The starting design is a nanobody against a type II toxin-antitoxin system RelE/ParE family toxin.

Target sequence: MGYTTRFTPAAQREMLKIPRPDAVRILHRLTDLQKAMDAGDTSAFDIKALQGHSSRLRLRVADYRVVYTVEDGRLIVWVLAVGNRRDIYRQIP

Starting binder sequence: QLQLVESGGGLVQAGGSMRLSCAASRNDNYYEMGWHRQAPGKQRELVARISSSSTYYADSVKGRFTISRDNTKNTVYLQMNSLKVEDTAVYYCAALVGRTGRFYWGQGTQVTVSS

A model of the two together, with the target as the first chain:
């Protein structure tokens, strides 16, 4: 049993607002990320640690940004945003 | 630069026990630390993983191996009991570092289990 992904209610609501093909692409990419984390090699993914609070990570999927944390074998998705908006990072505690 | 240093490997008879250690050179925030192994001619596989309070074990080692962590020394351990010839491999320490979001790997330590 490897890594799993959970969406916060807010992130789940954001997933429902975007075009269905994009949501499917994001879900597929997150599944691939879980597998890469199980293997201990995420080099194929566009991930950055967010400044300020070093516990937050950002995954880029096409024009989308997925802000998540890693907690006890789970990827917890906190924010989904369109484009490279600096204001999405202002919501980080 | 972060370095992970494994120790404790060697030669052991089947049925025996061995404890591996992995010391991290920096006092970083680690999401996860763990052990992988690679037997000759095989792909590297996850053996055990530890986070803040949860652990994971591959089915092939459950009940025989125990992972533990000493946060005061930035060290993770793998206690291996009831060793089998099939456990023979190079064992690698790995860490997912919070500061970078990346995995870092040790150089590996050989474990050889003889019949």
């Amino acid at each position: 049993m490897g890594y799993t992904t959970r969406f916060t209610p807010a992130a789940q609501r954001e997933m429902l607002k975007i075009p269905r093909p994009d949501a499917v692409r994001i879900l597929h990419r997150l599944t691939d990320l879980q597998k890469a984390m199980d293997a201990g090699d995420t080099s194929a993914f566009d991930i950055k640690a967010l400044q300020g609070h070093s516990s937050r990570l950002r995954l880029r999927v096409a024009d989308y940004r997925v802000v998540y944390t890693v907690e006890d074998g789970r990827l917890i998705v906190w924010v989904l945003a369109v484009g490279n908006r600096r204001d999405i990072y202002r919501q980080i505690p | 630069q972060l370095q992970l240093v494994e120790s404790g490997g060697g030669l052991v008879q089947a049925g025996g026990s061995m404890r591996l250690s992995c010391a991290a050179s920096r006092n970083d925030n680690y999401y996860e630390m763990g052990w992988h192994r690679q037997a000759p001619g095989k792909q590297r596989e996850l053996v055990a993983r530890i986070s803040s309070s949860s652990t994971y074990y591959a089915d092939s080692v459950k009940g025989r191996f125990t992972i533990s962590r000493d946060n005061t020394k930035n060290t993770v351990y793998l206690q291996m009991n009831s060793l089998k010839v099939e456990d023979t491999a190079v064992y690698y320490c790995a860490a997912l570092v919070g500061r970078t979001g990346r995995f870092y790997w040790g150089q590996g330590t050989q474990v050889t289990v003889s019949s």

All structures and binding effects described here come from a prediction model, not from laboratory measurement. Residues are numbered sequentially along each chain, without an antibody numbering scheme.

All three binder CDRs meet the target. In CDR1, Y31 lies against target S55, L57 and V70, while E32 hydrogen bonds to target Y3 and the backbone of G73. In CDR2, R49 rests on target Y3, S51 and S54 meet target D72, and Y56 touches target M1. In CDR3, L96 contacts target V70, and F103 sits against target M37, G40 and T42, where a helix gives way to a loop. Framework W105 hydrogen bonds to the backbone of target G40.

This design is the first reference, and a mutant takes over that role only if it is predicted to bind better.

## Mutant 1: F103W

Per the model, F103W probably leaves recognition of the target intact. The larger indole at this CDR3 position keeps the contacts with target M37, G40 and T42 and also reaches D41. The site appears to have room for a bigger ring, but the extra reach brings no clear benefit in this background, so F103 stays.

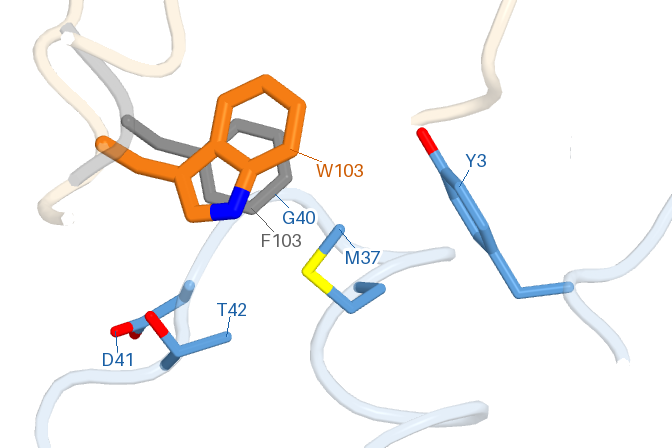
F103W beside target M37, G40, D41 and T42, with the old side chain in gray, the new one in orange and target residues in blue. Dashes in these pictures mark polar contacts in a single prediction; only those that persist from model to model count as bonds in the text.

## Mutant 2: Y31R

For Y31R in CDR1, predicted binding is essentially unchanged relative to the reference. Tyrosine hydrogen bonds to the backbone of target S55 and lies against S55, L57 and V70. Arginine exchanges all of this for a hydrogen bond to the target V70 backbone, which may offset the loss. Y31 is retained.

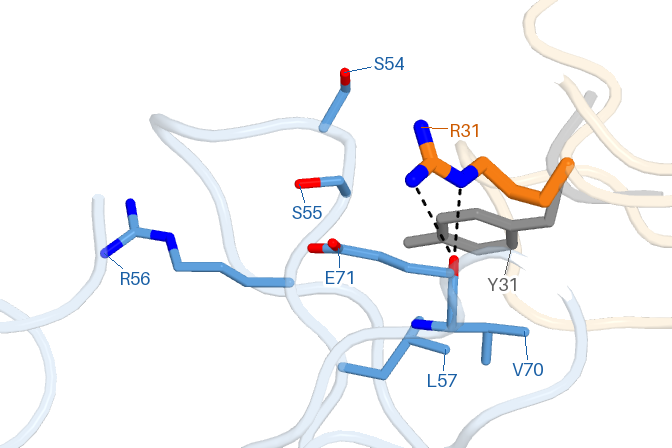
Y31R with target S55, L57 and V70.

## Mutant 3: F103L

F103L, applied to this binder, is predicted to yield a far looser complex. The ring that meets target M37, G40 and T42 becomes a smaller, branched side chain, and the model can no longer place the binder reliably. Hydrophobicity alone seems insufficient here, and the reference keeps its ring.

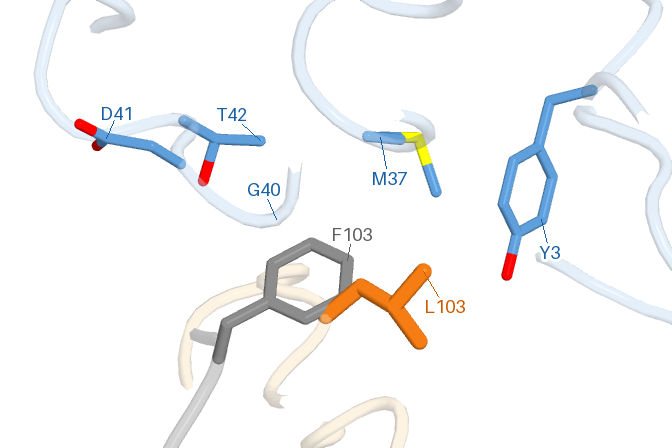
F103L near target M37, G40 and T42.

## Mutant 4: F103Y

F103Y is a probable wash for predicted binding. Tyrosine preserves the packing against target M37, G40 and T42 and adds a hydrogen bond to the M37 backbone. Elsewhere, binder R49 gains a salt bridge with target D38, while binder E32 loses its bond to the target G73 backbone. These changes may cancel, and the replacement is not adopted.

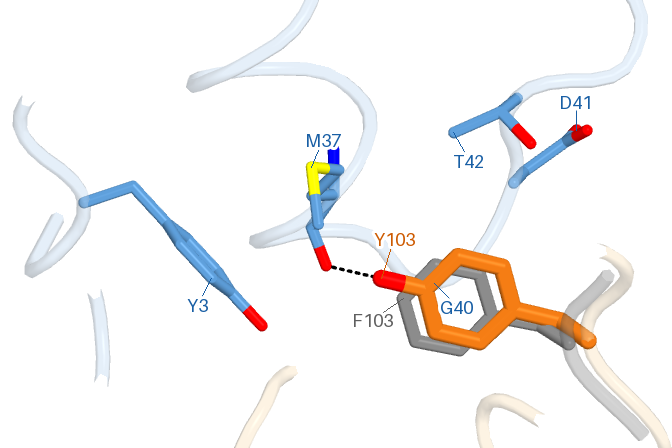
F103Y alongside target M37, G40 and T42.

## Mutant 5: G101I

According to the model, G101I in CDR3 probably impairs recognition severely. Glycine only grazes target T42, I47, A49 and L57, and with isoleucine no dependable binding arrangement emerges. Although several of those neighbors are hydrophobic, there may be no room for a side chain, or the loop may need glycine's backbone freedom. G101 stays.

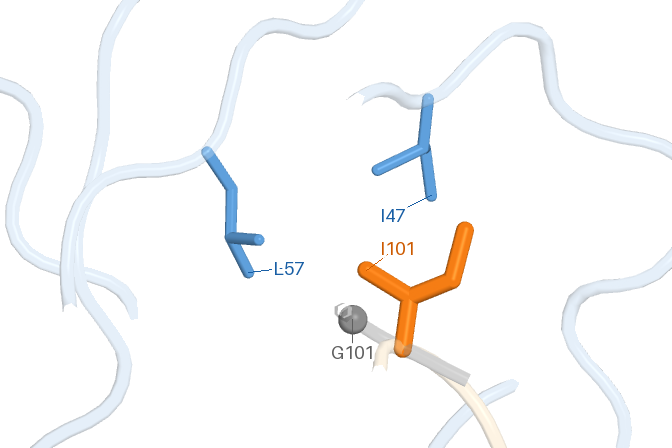
G101I with target I47 and L57.

## Mutant 6: S53Y

With S53Y in CDR2, the computed binding call is about level with the reference. Serine makes only marginal contact with target D72, whereas the mutant hydrogen bonds to D72 through its own backbone. The ring itself finds no partner, which may explain why little changes. The reference stands.

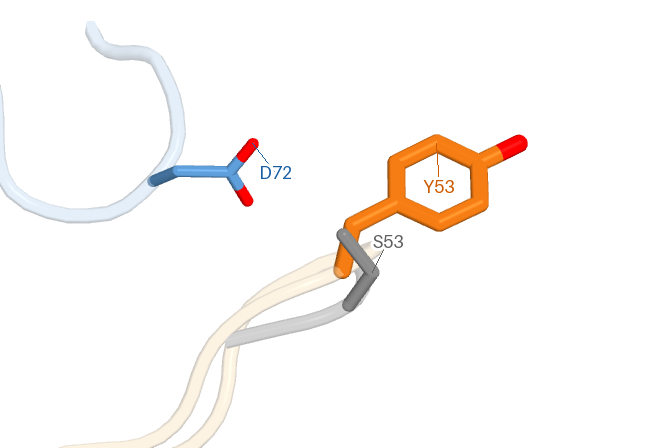
S53Y next to target D72.

## Mutant 7: Y56D

Applying Y56D to CDR2 yields a binder predicted to be tighter. Aspartate touches target M1 just as tyrosine does, and binder framework L46 now meets M1 too. A smaller, acidic side chain may suit the target's amino terminus, although no salt bridge appears and the contacts do not settle the cause. This mutant becomes the reference, and Y56D is carried forward.

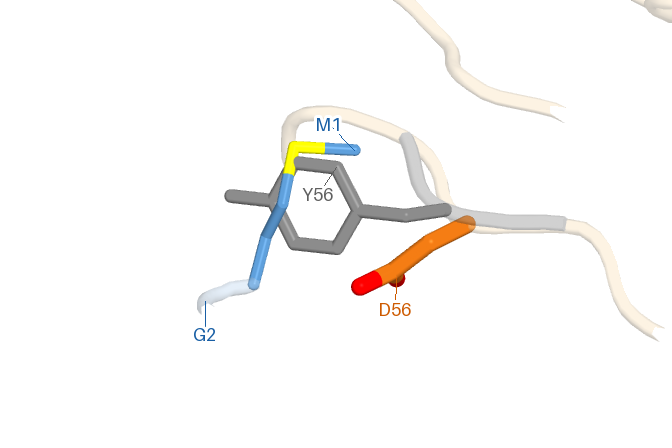
Y56D beside target M1 and G2.

## Mutant 8: R49G

R49G is a probable large impairment in the model. In the new reference, this CDR2 arginine hydrogen bonds to the backbone of target G2. Glycine removes the side chain altogether, and the binder's placement becomes uncertain. A long hydrogen bond donor seems valuable near the start of the target chain, so R49 stays.

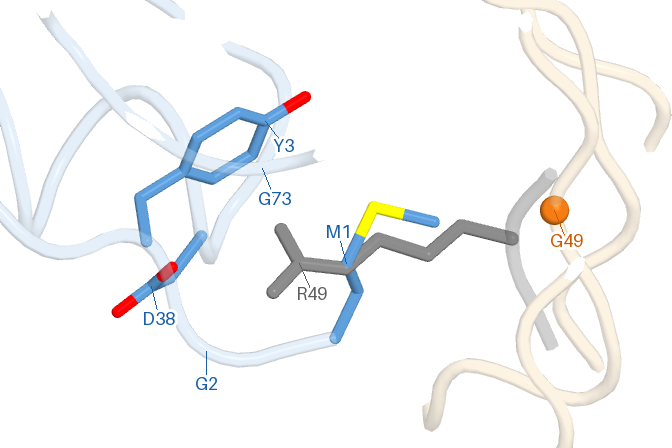
R49G among target M1, G2, Y3 and D38.

## Mutant 9: G101I with D56 present

Per the model, G101I probably impairs recognition badly in this background as well. Glycine here just brushes target T42 and L57, and isoleucine again leaves the complex poorly defined. Sparse contact evidently does not make a position free to change. The replacement is dropped.

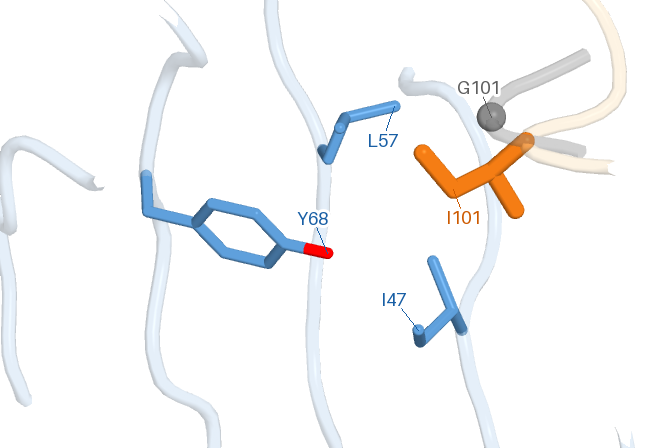
G101I near target I47, L57 and Y68.

## Mutant 10: L96I

For L96I in CDR3, predicted binding is greatly weakened relative to the reference. Leucine rests against V70 on a target strand, while its isomer gives no trustworthy fit. Since size and hydrophobicity hardly change, shape is the likely issue: branching next to the backbone may spoil the packing or disturb the loop. L96 is kept.

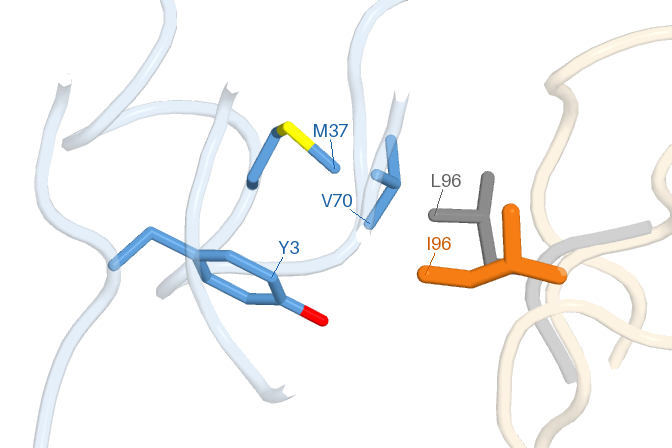
L96I with target Y3, M37 and V70.

## Mutant 11: R49Y

R49Y, applied to the reference, is expected to yield a much looser binder. The arginine that bonds to the target G2 backbone is gone, and the model settles on no convincing complex. Taken with R49G, this suggests that bulk cannot substitute for arginine's flexible reach or its positive charge near target D38. R49 remains.

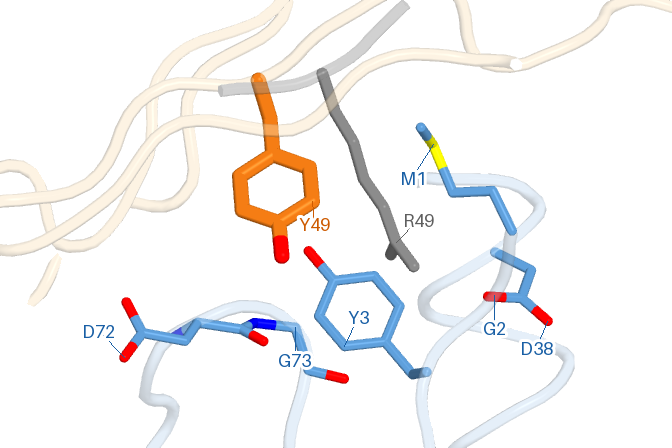
R49Y among target G2, Y3, D38 and D72.

## Mutant 12: F103I

The prediction for F103I is a probable, severe impairment. Phenylalanine still covers target M37, G40 and T42 in the reference, but the isoleucine mutant cannot be positioned with confidence and is set aside. Both aliphatic replacements fare poorly where aromatic ones are tolerated, plausibly because a flat ring lies well against the backbone around target G40.

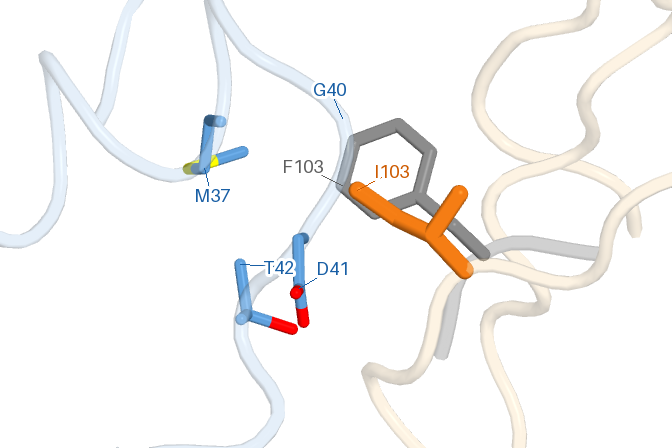
F103I beside target M37, G40, D41 and T42.

## Mutant 13: L96K

The model indicates that L96K probably damages recognition heavily. Leucine's nonpolar contact with target V70 gives way to an uncertain interface. Lysine would bring a charge among target Y3, M37 and V70, where shedding water is likely costly. Together with L96I, this suggests that both shape and nonpolar character matter, and leucine stays.

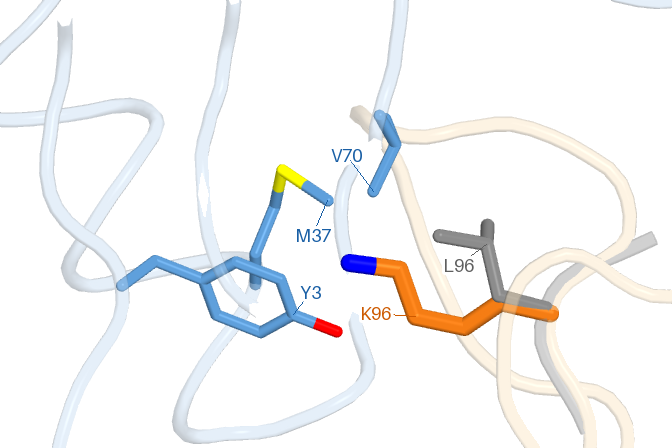
L96K laid onto the earlier design's pose, with target Y3, M37 and V70.

## Mutant 14: F103W with D56 present

For F103W in this background, the computed binding call is improved relative to the reference. Tryptophan again adds target D41 to the contacts with M37, G40 and T42. This time, binder framework H36 also meets target A39, and binder L96 reaches target M37.

The same replacement is neutral in the starting design, so its benefit appears to depend on Y56D, perhaps because the pair lets the binder settle against the target helix. The reference now carries both Y56D and F103W.

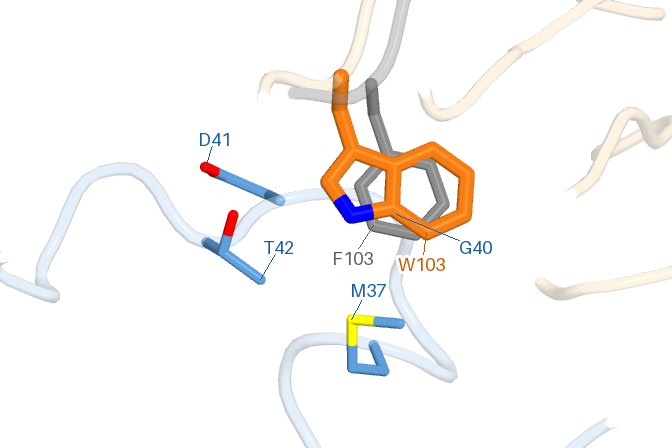
F103W against target M37, G40, D41 and T42.

## Mutant 15: S51N

S51N in CDR2 yields a binder modelled as looser than the reference. Serine both touches target D72 and hydrogen bonds to it, whereas asparagine keeps the contact but loses the bond. The short hydroxyl probably sits at a distance from the carboxylate that the longer amide cannot reproduce. S51 is retained.

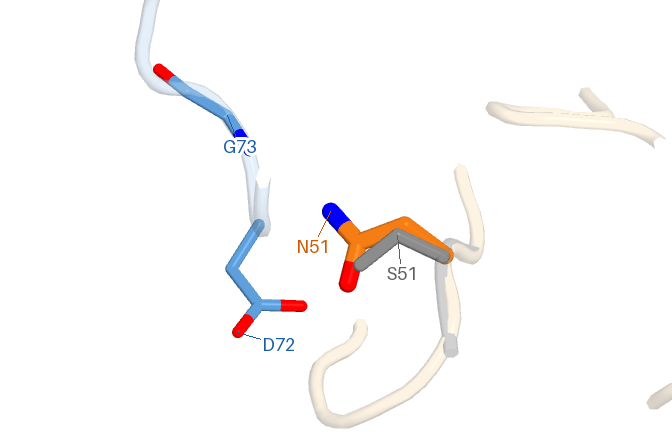
S51N with target D72 and G73.

## Mutant 16: E32R

E32R in CDR1 is a probable major setback for predicted binding. Glutamate lies against target Y3 and hydrogen bonds to it, while the arginine mutant has no reliable docking arrangement. The replacement turns an acceptor into a donor, reverses the charge and adds length, and any of these could be responsible. E32 stays.

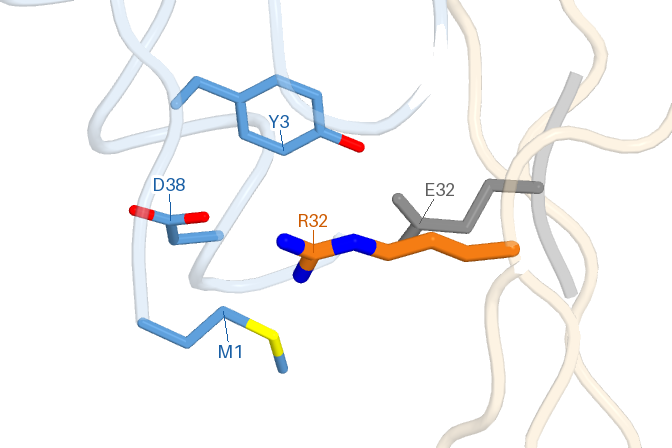
E32R near target M1, Y3 and D38.

## Mutant 17: S53H

Per the model, S53H probably enhances recognition of the target. In the current reference, this CDR2 serine already hydrogen bonds to target D72 through both backbone and side chain. Histidine keeps those interactions and also packs against D72, while binder S52 gains a backbone hydrogen bond to the same residue.

A compact polar ring may help the loop close around the carboxylate. The neutral S53Y result comes from a different background, so the two rings are not directly compared. S53H is carried forward.

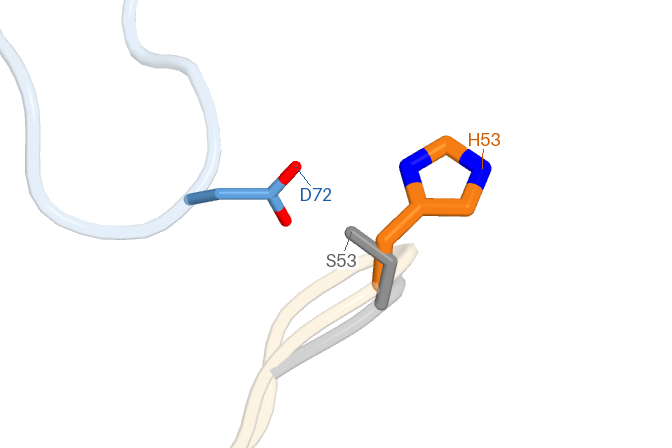
S53H next to target D72.

## The resulting design and the target's preferences

The best design of the series combines S53H, Y56D and F103W. It is predicted to bind far better than the starting design, and its interface is modelled with confidence.

Final binder sequence: QLQLVESGGGLVQAGGSMRLSCAASRNDNYYEMGWHRQAPGKQRELVARISSHSTDYADSVKGRFTISRDNTKNTVYLQMNSLKVEDTAVYYCAALVGRTGRWYWGQGTQVTVSS

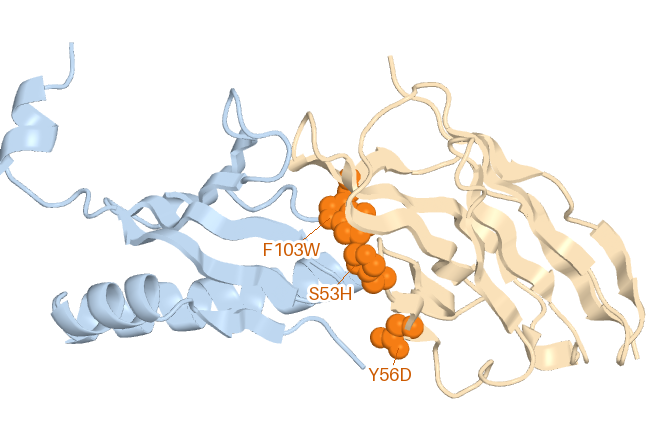
The whole final complex, with the target in pale blue, the binder in pale orange and the side chains from S53H, Y56D and F103W as orange spheres.

Along the target's M37 to T42 stretch, the predictions favor an aromatic residue at binder position 103, with tryptophan preferred once D56 is present. They also favor leucine at 96, against target M37 and V70, and glycine at 101. Binder H36 and W105 add framework contacts, though neither is varied here.

Around target D72, the predictions favor well-placed hydrogen bond donors: serine at binder position 51 and histidine at 53, supported by the CDR2 backbone. Near the target's amino terminus, they favor aspartate over tyrosine at 56, glutamate at 32 to bond with target Y3, and arginine at 49, which in the final complex rests on Y3 and forms a salt bridge with target D38. Binder position 31 appears more forgiving, accepting arginine in place of tyrosine in the starting design.

The binder replacements to avoid, on these predictions, are leucine or isoleucine at 103, isoleucine or lysine at 96, isoleucine at 101, glycine or tyrosine at 49 and arginine at 32. Asparagine at 51 carries a smaller but clear cost. A neutral replacement can merit another look after the interface changes elsewhere.